# Reshaping a nanobody against the Wadjet protein JetD

The nanobody covers a surface of the target, a Wadjet anti-phage system JetD domain-containing protein from Gammaproteobacteria, that includes the edge of a strand and a helical stretch bearing acidic and hydrophobic side chains.

Target sequence: MFGGGANTAWLQAEWLKDRRIGYWGDLDTWGLKFLADARLRQPHVEAVMMDRDTLIAHVERGVCEERPAELPDYGLTLAERSLFEELRSGRYGVGRLEQERLSQDYVEQRLAVWLHAIAAL

Starting nanobody: EVQLVESGGGLVQPGGSLRLSCAASGRTDGILYMGWYRQAPGKGRELVAGIFPETGRIGYADSVKGRFTISRDNAKNTLYLQMNSLRPEDTAVYYCAFLIARNGPGHSILYAYWGQGTLVTVSS

Backbone model:
Amino acid sequence: MFGGGANTAWLQAEWLKDRRIGYWGDLDTWGLKFLADARLRQPHVEAVMMDRDTLIAHVERGVCEERPAELPDYGLTLAERSLFEELRSGRYGVGRLEQERLSQDYVEQRLAVWLHAIAAL
Amino acid sequence: EVQLVESGGGLVQPGGSLRLSCAASGRTDGILYMGWYRQAPGKGRELVAGIFPETGRIGYADSVKGRFTISRDNAKNTLYLQMNSLRPEDTAVYYCAFLIARNGPGHSILYAYWGQGTLVTVSS
């Protein structure tokens, strides 16, 4: 492509070829179920701020999930399946952390990490 | 369906200045983050600077602090990088990136968009 060869790293920038798609929903059993459903259509969708660290950092803002979902057969990682069961069982005293309840500072930090914008420099 | 186009790269002497622009077009509502990255030949991608529009928080890589300034024009959906006191080690292809949210019922889908890059060469 580039005849001069001076910038062959541009031709080999593999991260430009794969557009990342993130899924950020309510952190509860239904939110994880919907994440799994999204992966049926888009298998490479990455969960963003739907992990145990996010739940623990905001546990005081959680509430009860009245009608938990059934664990999906497919579409969740092992860590996500574990978190699903922890939410359903009430291990942290809450079962639902709404997306809008996350602190703005936490959200910005996590987005930066996900895009590798401000990873621990 | 967002397109990012970088411009402003070129050849400049050490100590010189350049200003990069990144114009966004298409469905540009929902911007959560805008940033500049660079990649030198044979090296990995590296953050240069970023802005979070909601809070106005700005971050810089240590290697460019005090020399580079990131800014935006809200009305034009354009991101800028003013690069002063350029050094040979700043030579790289510079890319802009936007992180955009599309909201659905009870969730957001996050898309990362990248431009094709603009080359900056700092050389005597």

The structures are predictions, and every binding outcome is inferred from them, with nothing measured. Numbering is sequential along each chain and follows no antibody scheme. Each mutant is made from, and compared with, the current lead, initially the starting nanobody.

## Mutant 1

Binder Ala97 grazes target Leu115, while binder Leu110 rests against target Gly22, Val48 and Trp114. What happens with tryptophan in place of Ala97 and tyrosine in place of Leu110?

Result: Predicted affinity falls sharply. The tryptophan reaches target Ile118 and Ala119, and the tyrosine adds target Trp24, Met49 and Leu111. The nanobody shifts, suggesting that the larger rings fit poorly despite touching more.

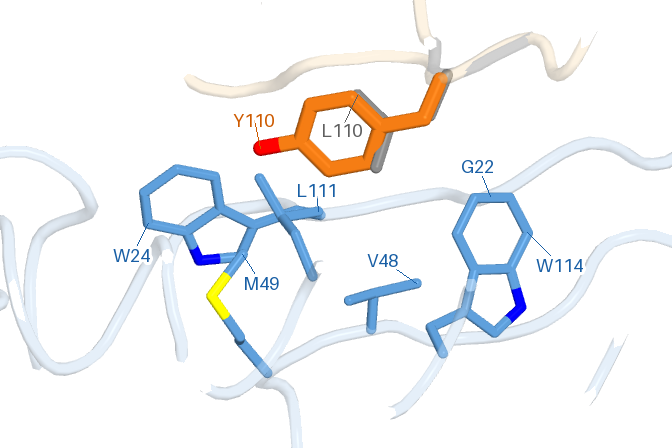
Tyrosine (orange) in place of Leu110 (gray, old binder overlaid on the new pose), with target residues including Gly22, Val48 and Trp114 in blue. These views use one predicted model apiece and draw its polar contacts as dashes; the description keeps to bonds found in a majority of the models.

## Mutant 2

Binder Ser108 hydrogen-bonds to target Gln99 and the Trp24 backbone, and binder Tyr113 leans on target Arg19. How do glycine in place of Ser108 and leucine in place of Tyr113 fare?

Result: This is a poorer predicted binder. Glycine keeps the backbone bond but has no hydroxyl for Gln99, and leucine scarcely reaches Arg19. The pose moves, and either loss could contribute.

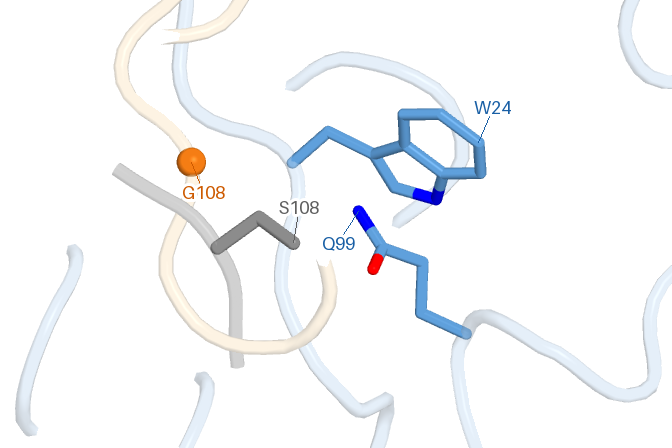
Glycine in place of Ser108, beside target Trp24 and Gln99.

## Mutant 3

Binder Phe52 touches target Glu108 and Ala112, and binder Arg57 forms salt bridges with target Asp105 and Glu108. What follows from valine in place of Phe52 and lysine in place of Arg57?

Result: The pair is expected to reduce affinity. Lysine keeps both bridges, but valine loses target Ala112, perhaps covering the helix less well than a ring.

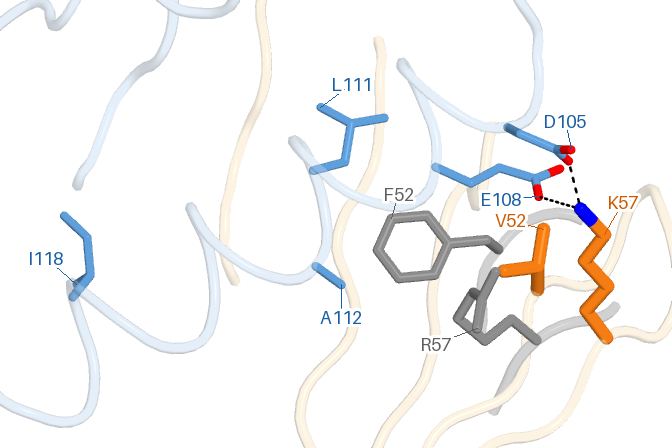
Valine in place of Phe52 and lysine in place of Arg57, near target Asp105, Glu108 and Ala112.

## Mutant 4

Binder Tyr33 contacts target Leu115 and Ala117, and binder His107 lies against target Tyr23. What about phenylalanine in place of Tyr33 and arginine in place of His107?

Result: Predicted affinity rises, and this becomes the current lead. In a shifted pose, phenylalanine retains Leu115, while arginine retains Tyr23, hydrogen-bonds to the target Gly3 backbone and bonds through its own backbone to target Gln99. These polar links may help, though neither replacement is tested alone.

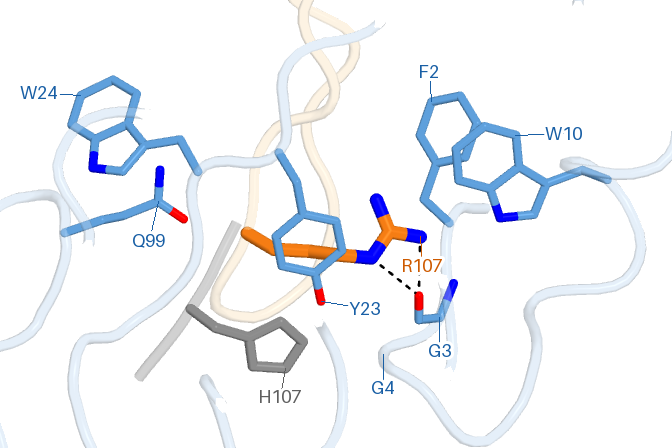
Arginine in place of His107, with target Gly3, Tyr23 and Gln99.

## Mutant 5

Binder Gly106 shares a backbone hydrogen bond with target Asp26, and binder Tyr111 now touches target Trp15, Leu16 and Arg19. What comes of lysine in place of Gly106 and isoleucine in place of Tyr111?

Result: The replacements are predicted to diminish binding. Lysine adds a salt bridge to Asp26, while isoleucine trades Trp15 and Arg19 for target Trp10. Losing the aromatic ring may outweigh the new charge pair.

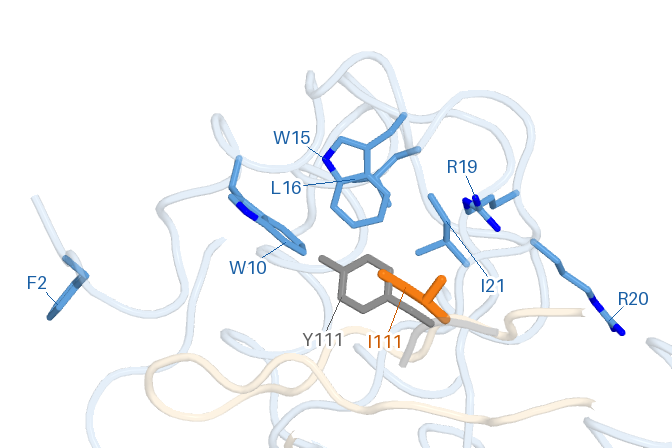
Isoleucine in place of Tyr111, among target Trp10, Trp15, Leu16 and Arg19.

## Mutant 6

Binder Arg57 bridges target Asp105 and Glu108, and binder Ser108 bonds to target Trp24 and Gln99. How do lysine in place of Arg57 and alanine in place of Ser108 compare?

Result: A large predicted loss follows, and the links to Asp105 and Gln99 disappear. Since lysine holds both bridges in mutant 3, its reach seems to depend on context, whereas alanine simply lacks serine's hydroxyl.

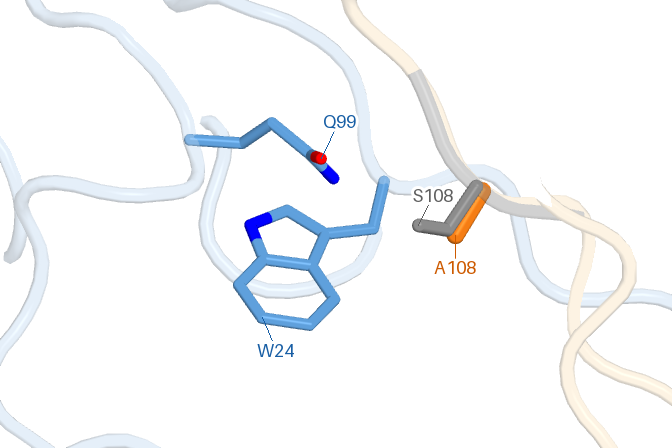
Alanine in place of Ser108, beside target Trp24 and Gln99.

## Mutant 7

Binder Phe52 now covers target Glu108, Leu111, Ala112 and Leu115, while binder Tyr111 meets target Trp15, Leu16 and Arg19. What happens with lysine in place of Phe52 and leucine in place of Tyr111?

Result: This is a much poorer predicted binder. Lysine retains only Glu108, forming a salt bridge, and the new leucine touches only target Ile21. The bridge probably cannot repay the lost aromatic surfaces.

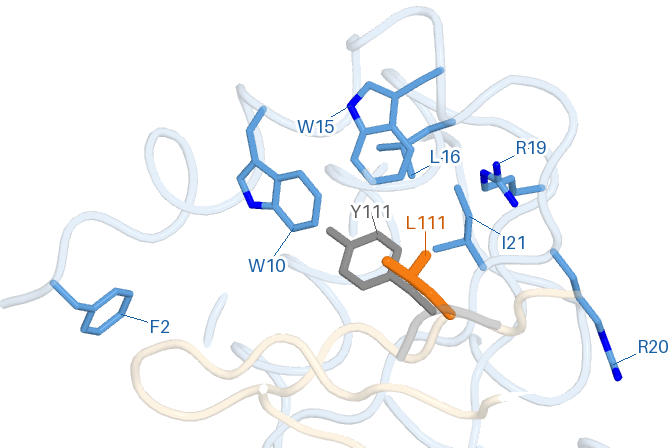
Leucine in place of Tyr111, near target Trp15, Leu16, Arg19 and Ile21.

## Mutant 8

Binder Asn103 brushes target Phe2, and binder Leu110 nestles among target Gly22, Val48 and Trp114. What about serine in place of Asn103 and arginine in place of Leu110?

Result: Predicted affinity drops steeply. The complex cannot be modelled reliably, so contacts offer no explanation. Placing a charge in a hydrophobic site is a plausible cause.

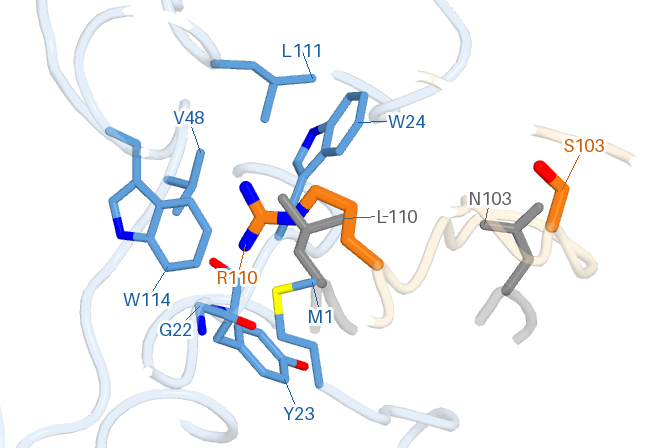
Arginine in place of Leu110 and serine in place of Asn103, with target Gly22, Val48 and Trp114.

## Mutant 9

Binder Leu99 sits against target Leu111, Trp114 and Leu115, and binder Arg102 touches target Phe2. How do valine in place of Leu99 and tyrosine in place of Arg102 fare?

Result: They are expected to reduce affinity greatly. The shorter valine misses target Leu111, tyrosine finds no lasting partner, and the nanobody shifts. Both replacements may loosen CDR3's hold.

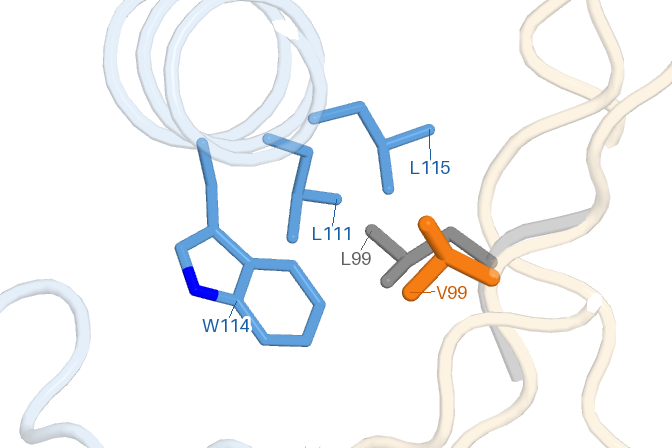
Valine in place of Leu99, with the old binder overlaid on the new pose, beside target Leu111, Trp114 and Leu115.

## Mutant 10

Binder Leu99 and Leu110 both touch target Trp114 and nearby hydrophobic residues. What follows from valine in place of Leu99 and alanine in place of Leu110?

Result: The predicted loss is large. Valine again misses target Leu111, while alanine gains target Trp24 but no longer nestles against target Gly22 and Val48. The smaller side chains probably leave this patch underfilled.

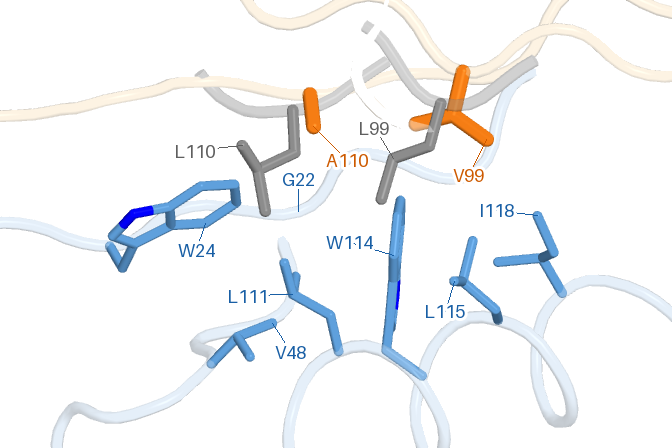
Alanine in place of Leu110 and valine in place of Leu99, with target Trp24, Val48, Leu111 and Trp114.

## Mutant 11

Binder Leu99 meets target Leu111, Trp114 and Leu115, and binder Ser108 bonds to target Trp24 and Gln99. What comes of methionine in place of Leu99 and asparagine in place of Ser108?

Result: Predicted affinity falls far. Methionine keeps leucine's partners, while asparagine leans on Trp24 and loses the Gln99 bond. That loss, shared with glycine and alanine here, may matter, as may methionine's different shape.

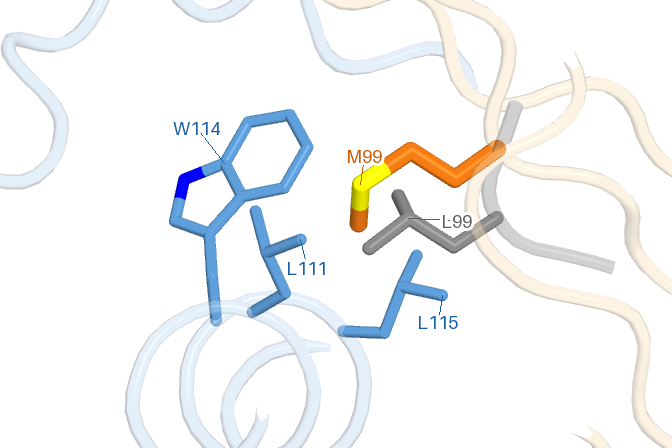
Methionine in place of Leu99, against target Leu111, Trp114 and Leu115.

## Mutant 12

Binder Glu54 touches target Gln104, and the backbone of binder Ala112 hydrogen-bonds to target Arg19. What happens with lysine in place of Glu54 and leucine in place of Ala112?

Result: The pair is predicted to boost binding, making this the current lead. Lysine keeps Gln104. Leucine contacts target Arg20 and Leu115 and restores a backbone bond to Arg20 lost in mutant 4. Added hydrophobic contact may explain the gain, though lysine's charge could also suit the acidic helix.

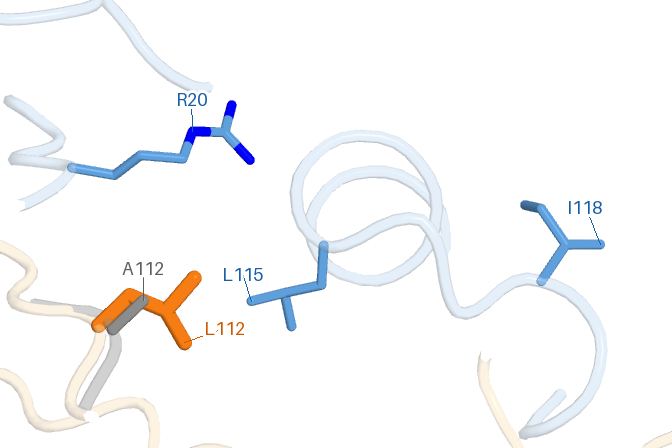
Leucine in place of binder Ala112, with target Arg20 and Leu115.

## Mutant 13

Binder Thr55 touches and hydrogen-bonds to target Glu108, while binder Leu110 still meets target Gly22, Val48 and Trp114. What about asparagine in place of Thr55 and tryptophan in place of Leu110?

Result: A much poorer predicted binder emerges. Asparagine keeps only the hydrogen bond. Tryptophan adds target Trp24, Met49 and Leu111 as the pose moves, echoing tyrosine in mutant 1 and suggesting crowding.

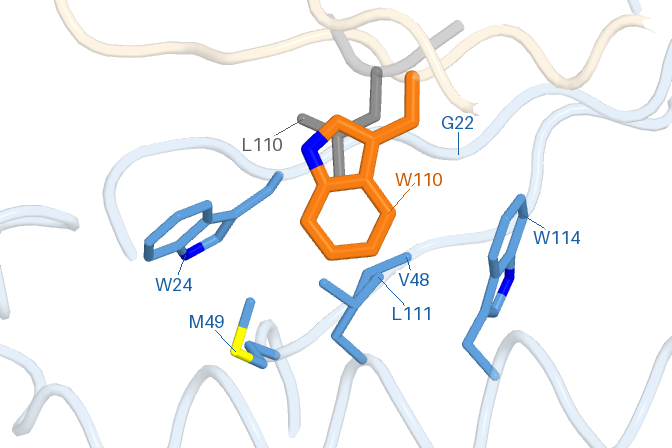
Tryptophan in place of Leu110, among target Trp24, Val48, Met49 and Trp114.

## Mutant 14

Binder Asp29 and Ile31, in CDR1, make no consistent contact with the target. How do glutamate in place of Asp29 and threonine in place of Ile31 fare?

Result: Predicted affinity is essentially unchanged, and the current lead stays. Neither new side chain engages the target, which probably explains the indifference.

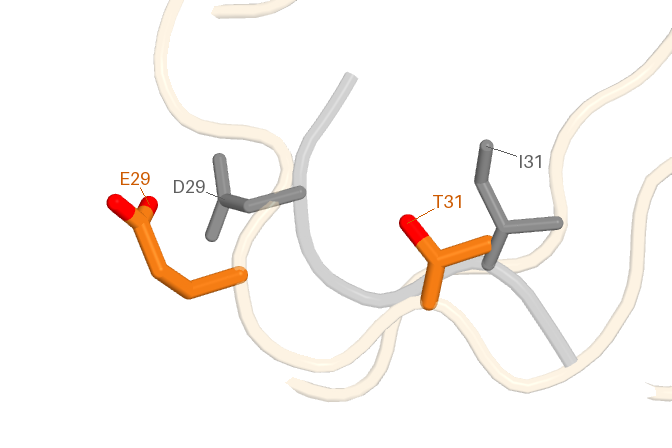
Glutamate in place of Asp29 and threonine in place of Ile31, with no target residue near enough to draw.

## Mutant 15

Binder Leu32 touches target Leu111, and binder Phe52 now meets target Glu108, Ala112, Ala120 and Leu121. What follows from glutamate in place of Leu32 and asparagine in place of Phe52?

Result: They are predicted to diminish binding severely. Glutamate has no stable partner, asparagine only skims Glu108, and the pose changes. Polar side chains seem ill suited to this largely hydrophobic patch.

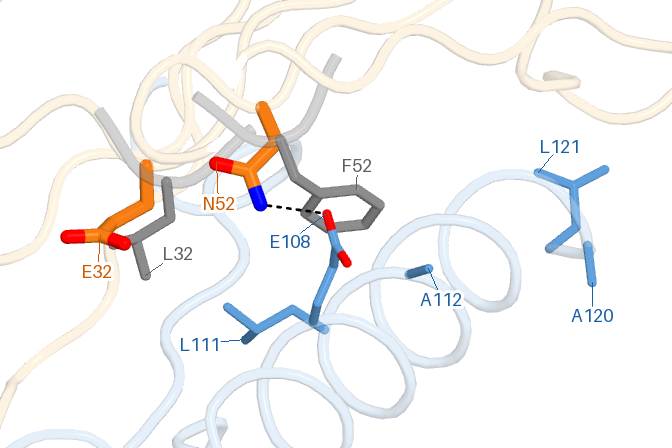
Asparagine in place of Phe52 and glutamate in place of Leu32, near target Glu108, Leu111 and Ala112.

## What the predictions favor

Mutant 12 is the best design, a far better predicted binder than the start, with a confidently modelled interface. It carries Phe33, Lys54, Arg107 and Leu112.

Final nanobody: EVQLVESGGGLVQPGGSLRLSCAASGRTDGILFMGWYRQAPGKGRELVAGIFPKTGRIGYADSVKGRFTISRDNAKNTLYLQMNSLRPEDTAVYYCAFLIARNGPGRSILYLYWGQGTLVTVSS

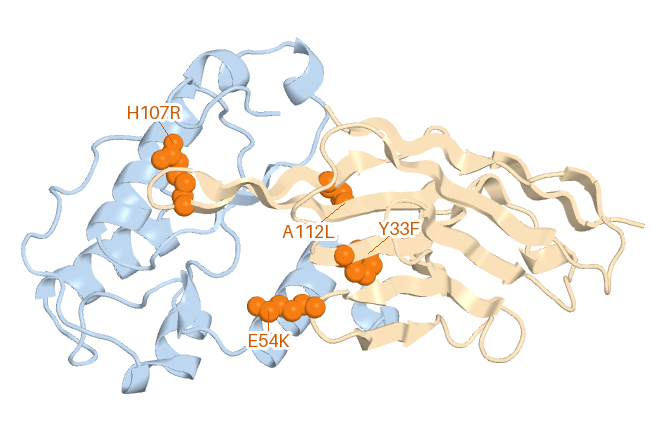
The final complex, with the target pale blue, the binder pale orange and the replaced side chains as orange spheres.

Because replacements come in pairs, preferences at single positions remain inferences. Along the target strand, the predictions favor backbone pairing from binder positions 108, 110 and 112 to target Trp24, Gly22 and Arg20. The preferred binder side chains here are arginine at 107, serine at 108 to reach target Gln99, leucines at 110 and 112, and an aromatic ring at 111.

Against the helix, they favor hydrophobic binder residues Leu32, Phe33, Phe52 and Leu99, with Lys54 beside target Gln104 and with Thr55 and Arg57 engaging the target's acidic side chains.

They disfavor bulky, tiny or charged residues at binder position 110, shortening Leu99, removing the Ser108 hydroxyl, and giving up the rings at 52 and 111, even when a salt bridge is gained.